Side-chain edits in a minibinder against a MarR family regulator

A helical surface that mixes leucines and phenylalanines with charged side chains poses a double problem: a binder must cover the nonpolar groups without leaving buried charges unpaired. Here the surface belonged to a DNA-binding MarR family transcriptional regulator from Actinomycetes, and the binder had 65 residues. All structures and outcomes were computed rather than measured.

Target sequence: MRELSVQLSLLNHQISAHFELRDTDFDCLDVIKRHGPLSPSALAKRTGLHAATLTGILDRLERGEWIARERDPHDRRAVIIRARRERNPELFRMFAGMNTALDGLLSDYTPDELELLADFLRRTAEAGRTATDDLVNR

Starting binder sequence: MRKFKSKEDAKRQFRAQARIVIELFFGIFGAREEAEELVEEYVETKGEDASSFEDFFEFALERLR

Predicted complex (target, then binder):
């Protein structure tokens, strides 16, 4: 698992660099997609990031057209952050070339074996999230 | 390619493969639910012809256009 984690992180870094983004930028984008639309203060609370750090992240994401920052038409002081979907096809294309090797590997397993592996991956990720939350909330 | 005994076995195979790919690669994409929905739509559209991620990604890209 640790070697796999290292290789996935190296891959994610190359993908981020291709789009001129940092790894933490994509982490924030994930939160915005899951929980948005949301205010900058709500995003700071969910991510635990300092306001100055978030400002740089949001600037990069908006410049890249991954998000939009919009004003409430009825309250010009309110800013809402929304994920945009227009560049998702570019990200999907980047993963497409990699999947030829995975097709070969995964085709060697039965549906029962693949479902067991997927359940294991999902459950270990959930256990890791729970352990992280416990450490943060001590 | 593995031969499947039924249409449902072929669908089950691709769904299972897709779950692994989504778990490994799409966490940072911020679109796990969207990817899962596209996989389901692809499998239901292609049936036992659902056979590769290259074909899936072309299907998905047309749907996202």
């Amino acid at each position: 698992m640790r070697e796999l984690s290292v290789q996935l992180s190296l891959l994610n870094h190359q993908i981020s660099a291709h789009f001129e983004l940092r790894d933490t930028d994509f982490d924030c984008l994930d939160v915005i997609k899951r929980h948005g639309p949301l205010s900058p203060s709500a995003l700071a609370k969910r991510t635990g990031l300092h306001a100055a750090t978030l400002t740089g992240i949001l600037d990069r994401l908006e410049r890249g057209e991954w998000i939009a920052r919009e004003r409430d038409p009825h309250d010009r002081r309110a800013v809402i952050i929304r994920a945009r979907r227009e560049r998702n096809p570019e990200l999907f294309r980047m993963f497409a070339g990699m999947n030829t090797a995975l097709d070969g590997l995964l085709s060697d397993y039965t549906p029962d074996e693949l479902e067991l592996l997927a359940d294991f991956l999902r459950r270990t990720a959930e256990a890791g999230r729970t352990a992280t939350d416990d450490l943060v909330n001590r | 390619m593995r031969k499947f005994k039924s249409k449902e076995d072929a669908k089950r195979q691709f769904r299972a493969q897709a779950r692994i790919v989504i778990e490994l690669f799409f966490g940072i994409f911020g679109a796990r639910e969207e990817a899962e929905e596209l996989v389901e739509e692809y499998v239901e559209t292609k049936g036992e012809d659902a056979s590769s991620f290259e074909d899936f990604f072309e299907f998905a890209l047309e749907r996202l256009r």

The first step was Q17R, at a glutamine in binder helix 1 that lay against target L106. The edit likely made the binder tighter than the starting design and was kept. The arginine retained that contact, reached target L114 and formed a salt bridge with D103, suggesting that both its length and its charge suited the site.

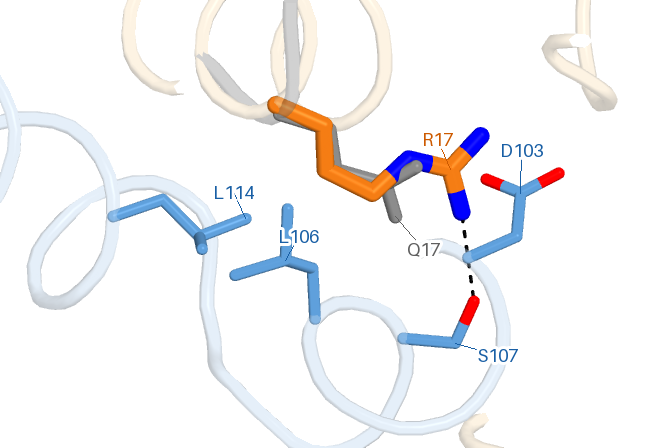
Q17R near target D103, L106 and L114, with the old side chain gray, the new one orange and target residues blue. Dashes in these pictures mark polar contacts in a single prediction; the discussion ignores those that don't recur across predictions.

Step 2 combined R2H, F26K and E54W. Binder R2 touched target D108 and T110, E54 had no stable partner, and binder F26 nestled among target F26, L29, D30, K33, L91 and F95. The edits made predicted binding weaker and were dropped. The histidine lost contact, the lysine paired with target D27, and the tryptophan met F92 and A96. Losing the phenyl ring may have outweighed these gains.

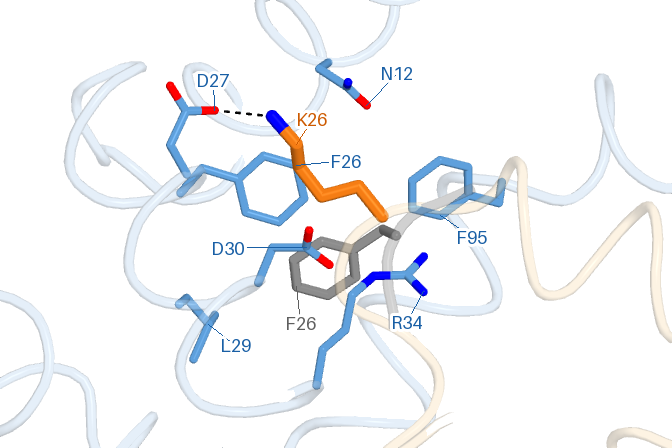
F26K near target F26, D27, D30 and F95.

Step 3 introduced R2L, F25G and R65Q. Binder R2 touched target D108 and T110, loop residue F25 met target L8, F95, M98 and L102, and R65 was unengaged. This variant's computed binding was stronger than that of the best design so far, and it was carried forward. The leucine lay along target D108 to T110, the glutamine reached P89, and the glycine preserved a backbone hydrogen bond to R34. Glycine may have relaxed the loop, although no edit was isolated.

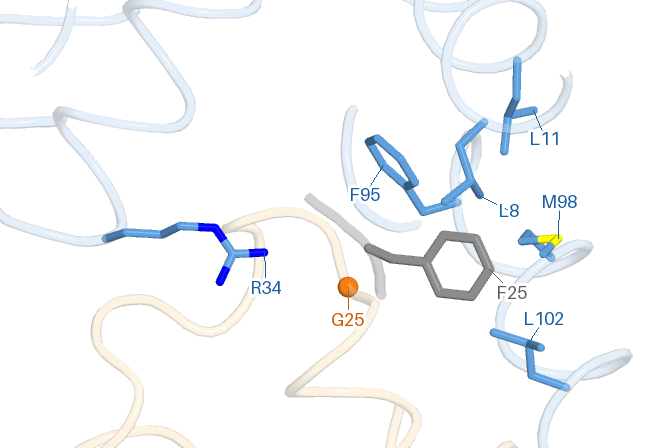
F25G near target L8, R34, F95 and M98.

Step 4 made Q13Y, I28P and F57A. Binder Q13 hydrogen-bonded to the target backbone at S107 and Y109, I28 touched target L91, F92 and F95, and F57 covered target F92 and A96. The variant was predicted to perform like the best design so far and was set aside. The tyrosine lost those hydrogen bonds, while proline and alanine kept only target F92. Added packing along binder helix 1 perhaps compensated.

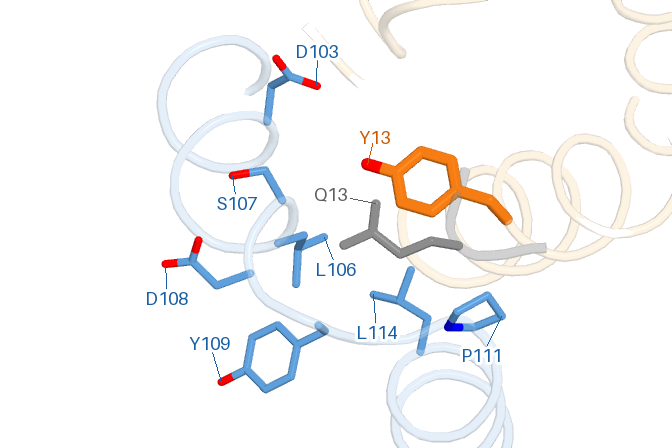
Q13Y near target S107, Y109 and L114.

Step 5, G27W, replaced a loop glycine whose backbone bonded to target D30. The binder was expected to bind just as tightly, so glycine stayed. The hydrogen bond moved to target R34, and the indole apparently found nothing to cover.

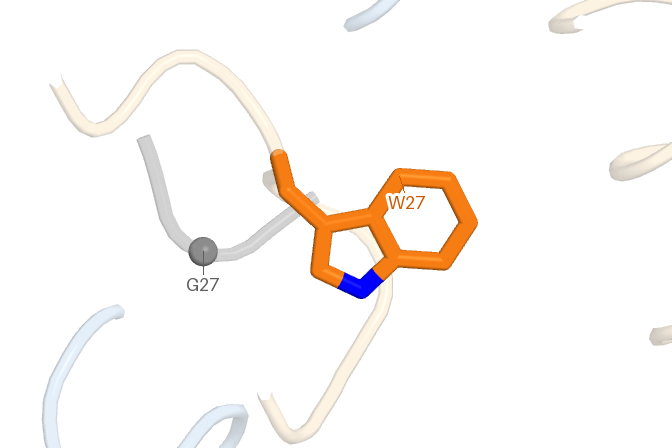
G27W, with the old binder laid onto the new pose and no target residue close enough to draw.

Step 6, F57M, changed the helix 3 ring resting on target F92 and A96. It likely made the binder neither tighter nor looser and was not kept. Methionine still reached target F92, suggesting that an aromatic ring was unnecessary here.

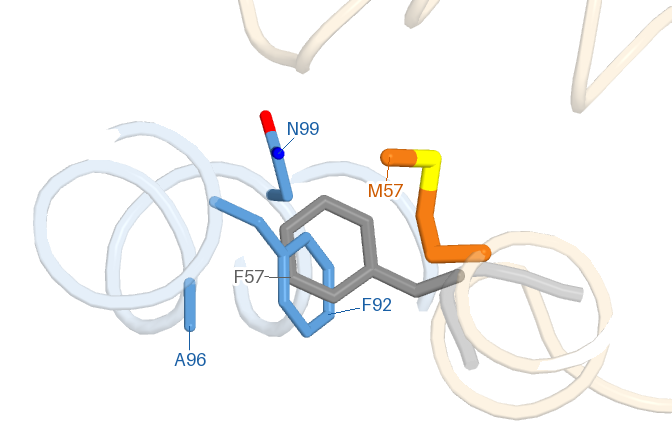
F57M near target F92, A96 and N99.

Step 7 paired F26W with L64Q. Binder F26 then touched only target F95, while L64 met target N88 and F92. The pair made modelled binding no different and was dropped. Tryptophan gained no partners, and glutamine contacted target R85 and N88 but left F92, plausibly an even trade.

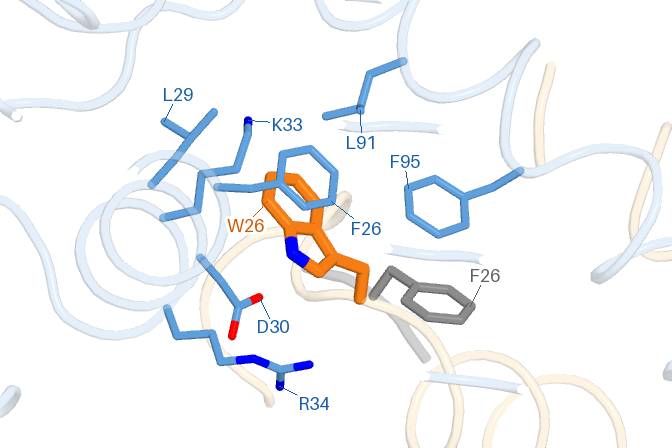
F26W near target F26, L91 and F95.

Step 8, A60G, removed a helix 3 methyl group that grazed target F92. Predicted binding was weaker than that of the best design so far, and alanine stayed. Glycine made no lasting contact, and its flexibility may have destabilized the helix.

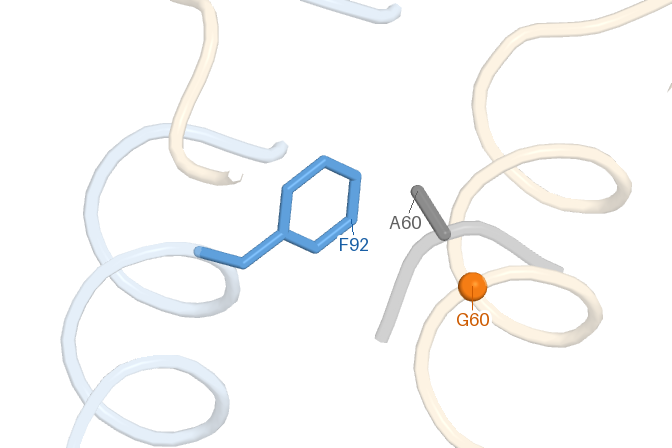
A60G near target F92.

Step 9 joined L2R, at the leucine along target D108 to T110, with F57A, at the ring on target F92 and A96. The variant was predicted to outperform the best design so far and replaced it. The restored arginine had no stable partner, alanine still touched target F92, and the backbone of binder I22 gained a hydrogen bond to target R34. A smaller residue 57 might have allowed closer seating, but the contacts did not clearly explain the gain.

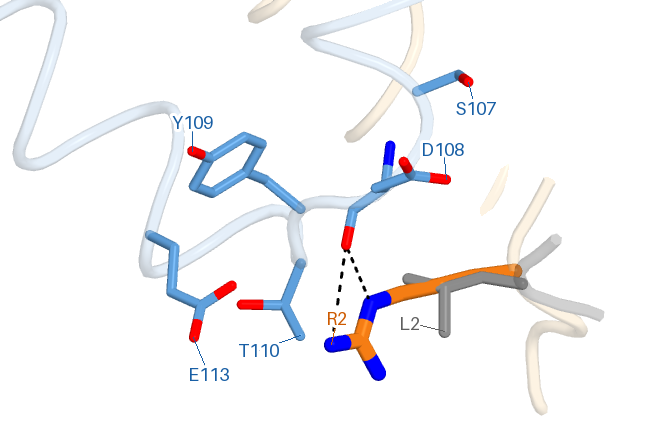
L2R near target D108, Y109 and T110.

Step 10 combined Q13Y, A16G and E54N. Binder Q13 bonded to target S107 and Y109, A16 sat against target L114, and E54 brushed target T100. The binder was expected to bind far less tightly, and the edits were discarded. Asparagine hydrogen-bonded to target A96 and T100, but tyrosine lost the glutamine's bonds and glycine scarcely reached L114. Together these losses probably loosened the hold of helix 1.

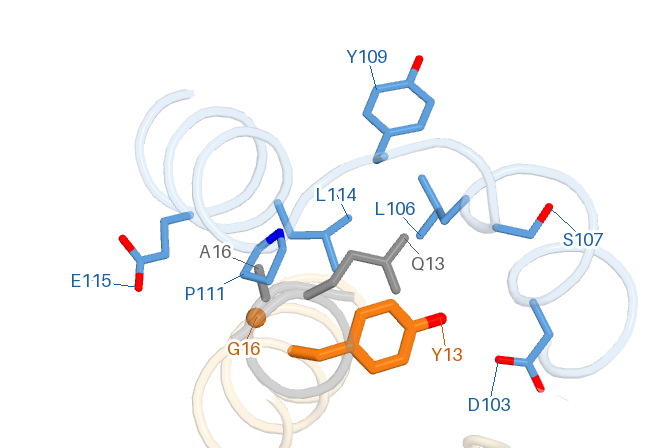
Q13Y and A16G near target S107, Y109 and L114.

Step 11, F26L, altered the loop ring now surrounded by target F26, L29, D30, K33, L91 and F95. It likely left the binder neither tighter nor looser and was not adopted. Leucine lost target K33 and L91 but seemingly filled enough of the pocket.

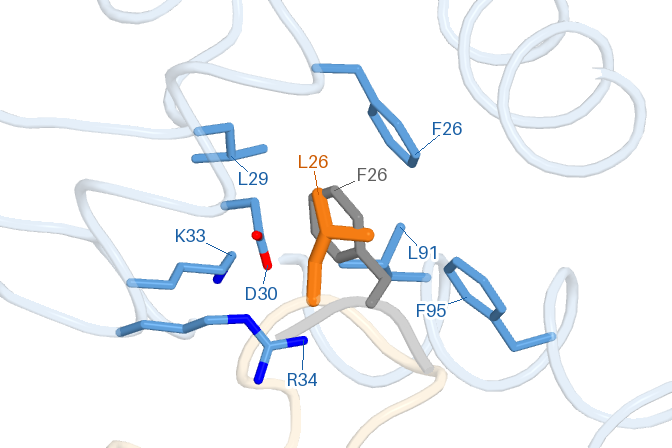
F26L near target F26, L29, D30 and F95.

Step 12 applied Q13Y, F26L and E54N to the glutamine bonded to target S107 and Y109, the pocket ring and the glutamate beside target T100. The edits made computed binding weaker and were rejected. The binder shifted, with tyrosine bonding to target D103, leucine moving to L8, F95 and M98, and asparagine bonding to A96 and T100. Because F26L alone was neutral, the other edits or the combination seemed responsible.

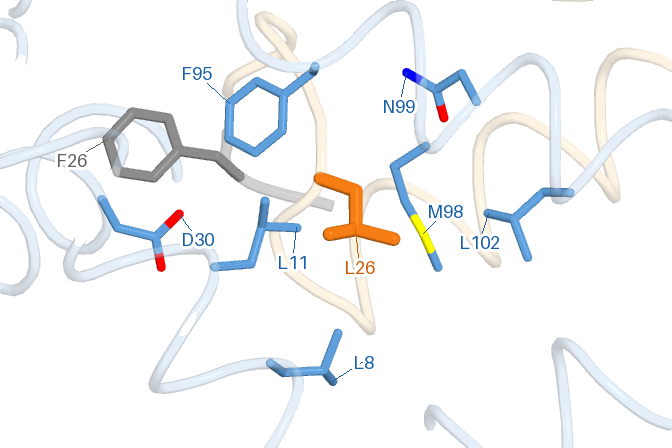
F26L near target L8, F95 and M98.

Step 13 combined Q13Y and E54N, at the same polar positions, with V39I, at a helix 2 valine lacking target contacts. Predicted binding was weaker than that of the best design so far, which was retained. Isoleucine stayed unengaged, and the binder shifted again, with tyrosine bonded to target D103. Lost packing by binder R17 may have contributed.

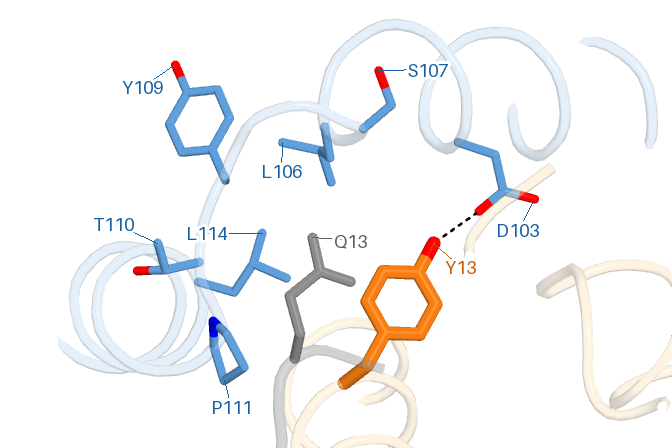
Q13Y near target D103, S107 and L114.

Step 14 made R19E, F26L and E54N. Binder R19 in helix 1 had no regular partner, binder F26 filled its pocket, and E54 skimmed target T100. The variant was predicted to underperform the best design so far by a wide margin and was dropped. A new salt bridge from the glutamate to target R122 left this loss unexplained. Every variant containing E54N fared worse, but that edit was never tested alone.

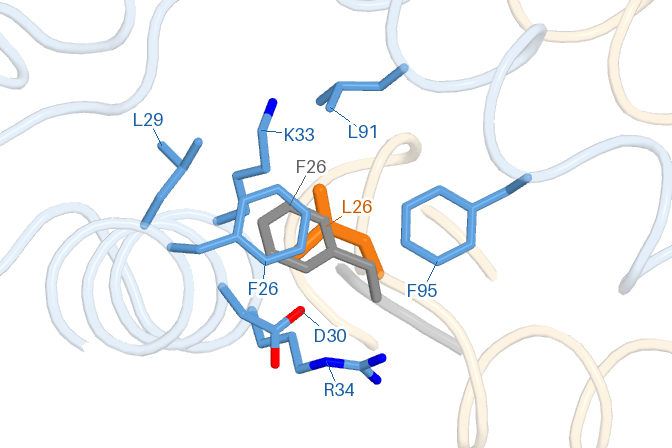
F26L near target F26, D30, L91 and F95.

Step 15, I28P, replaced the loop isoleucine lying on target L91 and F92. The binder was expected to bind less tightly, so isoleucine stayed. Proline kept target F92 and gained a backbone bond to N88 but lost L91, while binder G27 lost its bond to target D30. Proline may have distorted the loop, a cost perhaps masked by the different sequence in step 4.

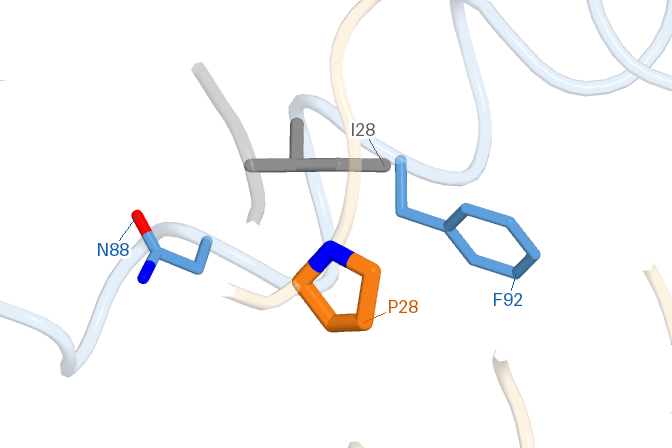
I28P near target N88 and F92, with the old binder laid onto the new pose.

Step 16 combined R12K, Q13I and A31Y. Binder R12 formed salt bridges with target D112 and E115, Q13 bonded to the target backbone, and A31 grazed target K33 and R34. The edits likely made a much looser binder and were discarded. Lysine disengaged, isoleucine touched only target P111, and tyrosine reached G36 and P37. Losing neighbouring polar anchors was a plausible cause.

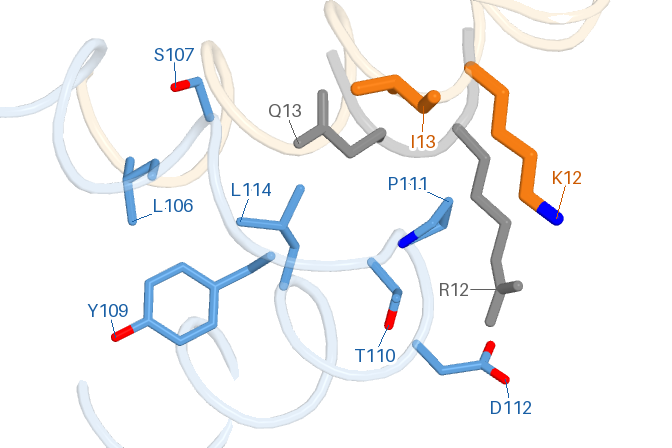
Q13I and R12K near target S107, Y109, P111 and D112.

The best design overall came from step 9. It differed from the start by Q17R, F25G, F57A and R65Q, and was predicted to bind far better, with a confidently modelled interface.

Final binder sequence: MRKFKSKEDAKRQFRARARIVIELGFGIFGAREEAEELVEEYVETKGEDASSFEDFAEFALERLQ

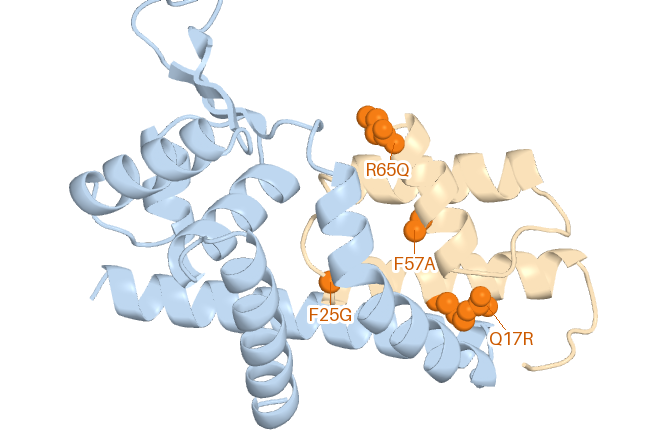
The final complex, with the target pale blue, the binder pale orange and side chains that differ from the start as orange spheres.

The predictions favored a binder helix 1 with polar anchors: R12 for target D112 and E115, Q13 for the target backbone at S107 and Y109, and R17 for target D103. Beside these, nonpolar binder residues A16, I20, V21 and L24 covered target L102, L106, L114 and L121. In the binder loop, they favored glycine at 25, a hydrophobic side chain at 26 and isoleucine at 28. In helix 3, binder F53 rested on target N99 and D103 and L61 on target F92, while alanine sufficed at 57. They disfavored glycine at binder position 60 and proline at 28 and, less certainly because the edits came in groups, lysine at 26, glycine at 16, glutamate at 19, asparagine at 54 and replacement of R12 or Q13.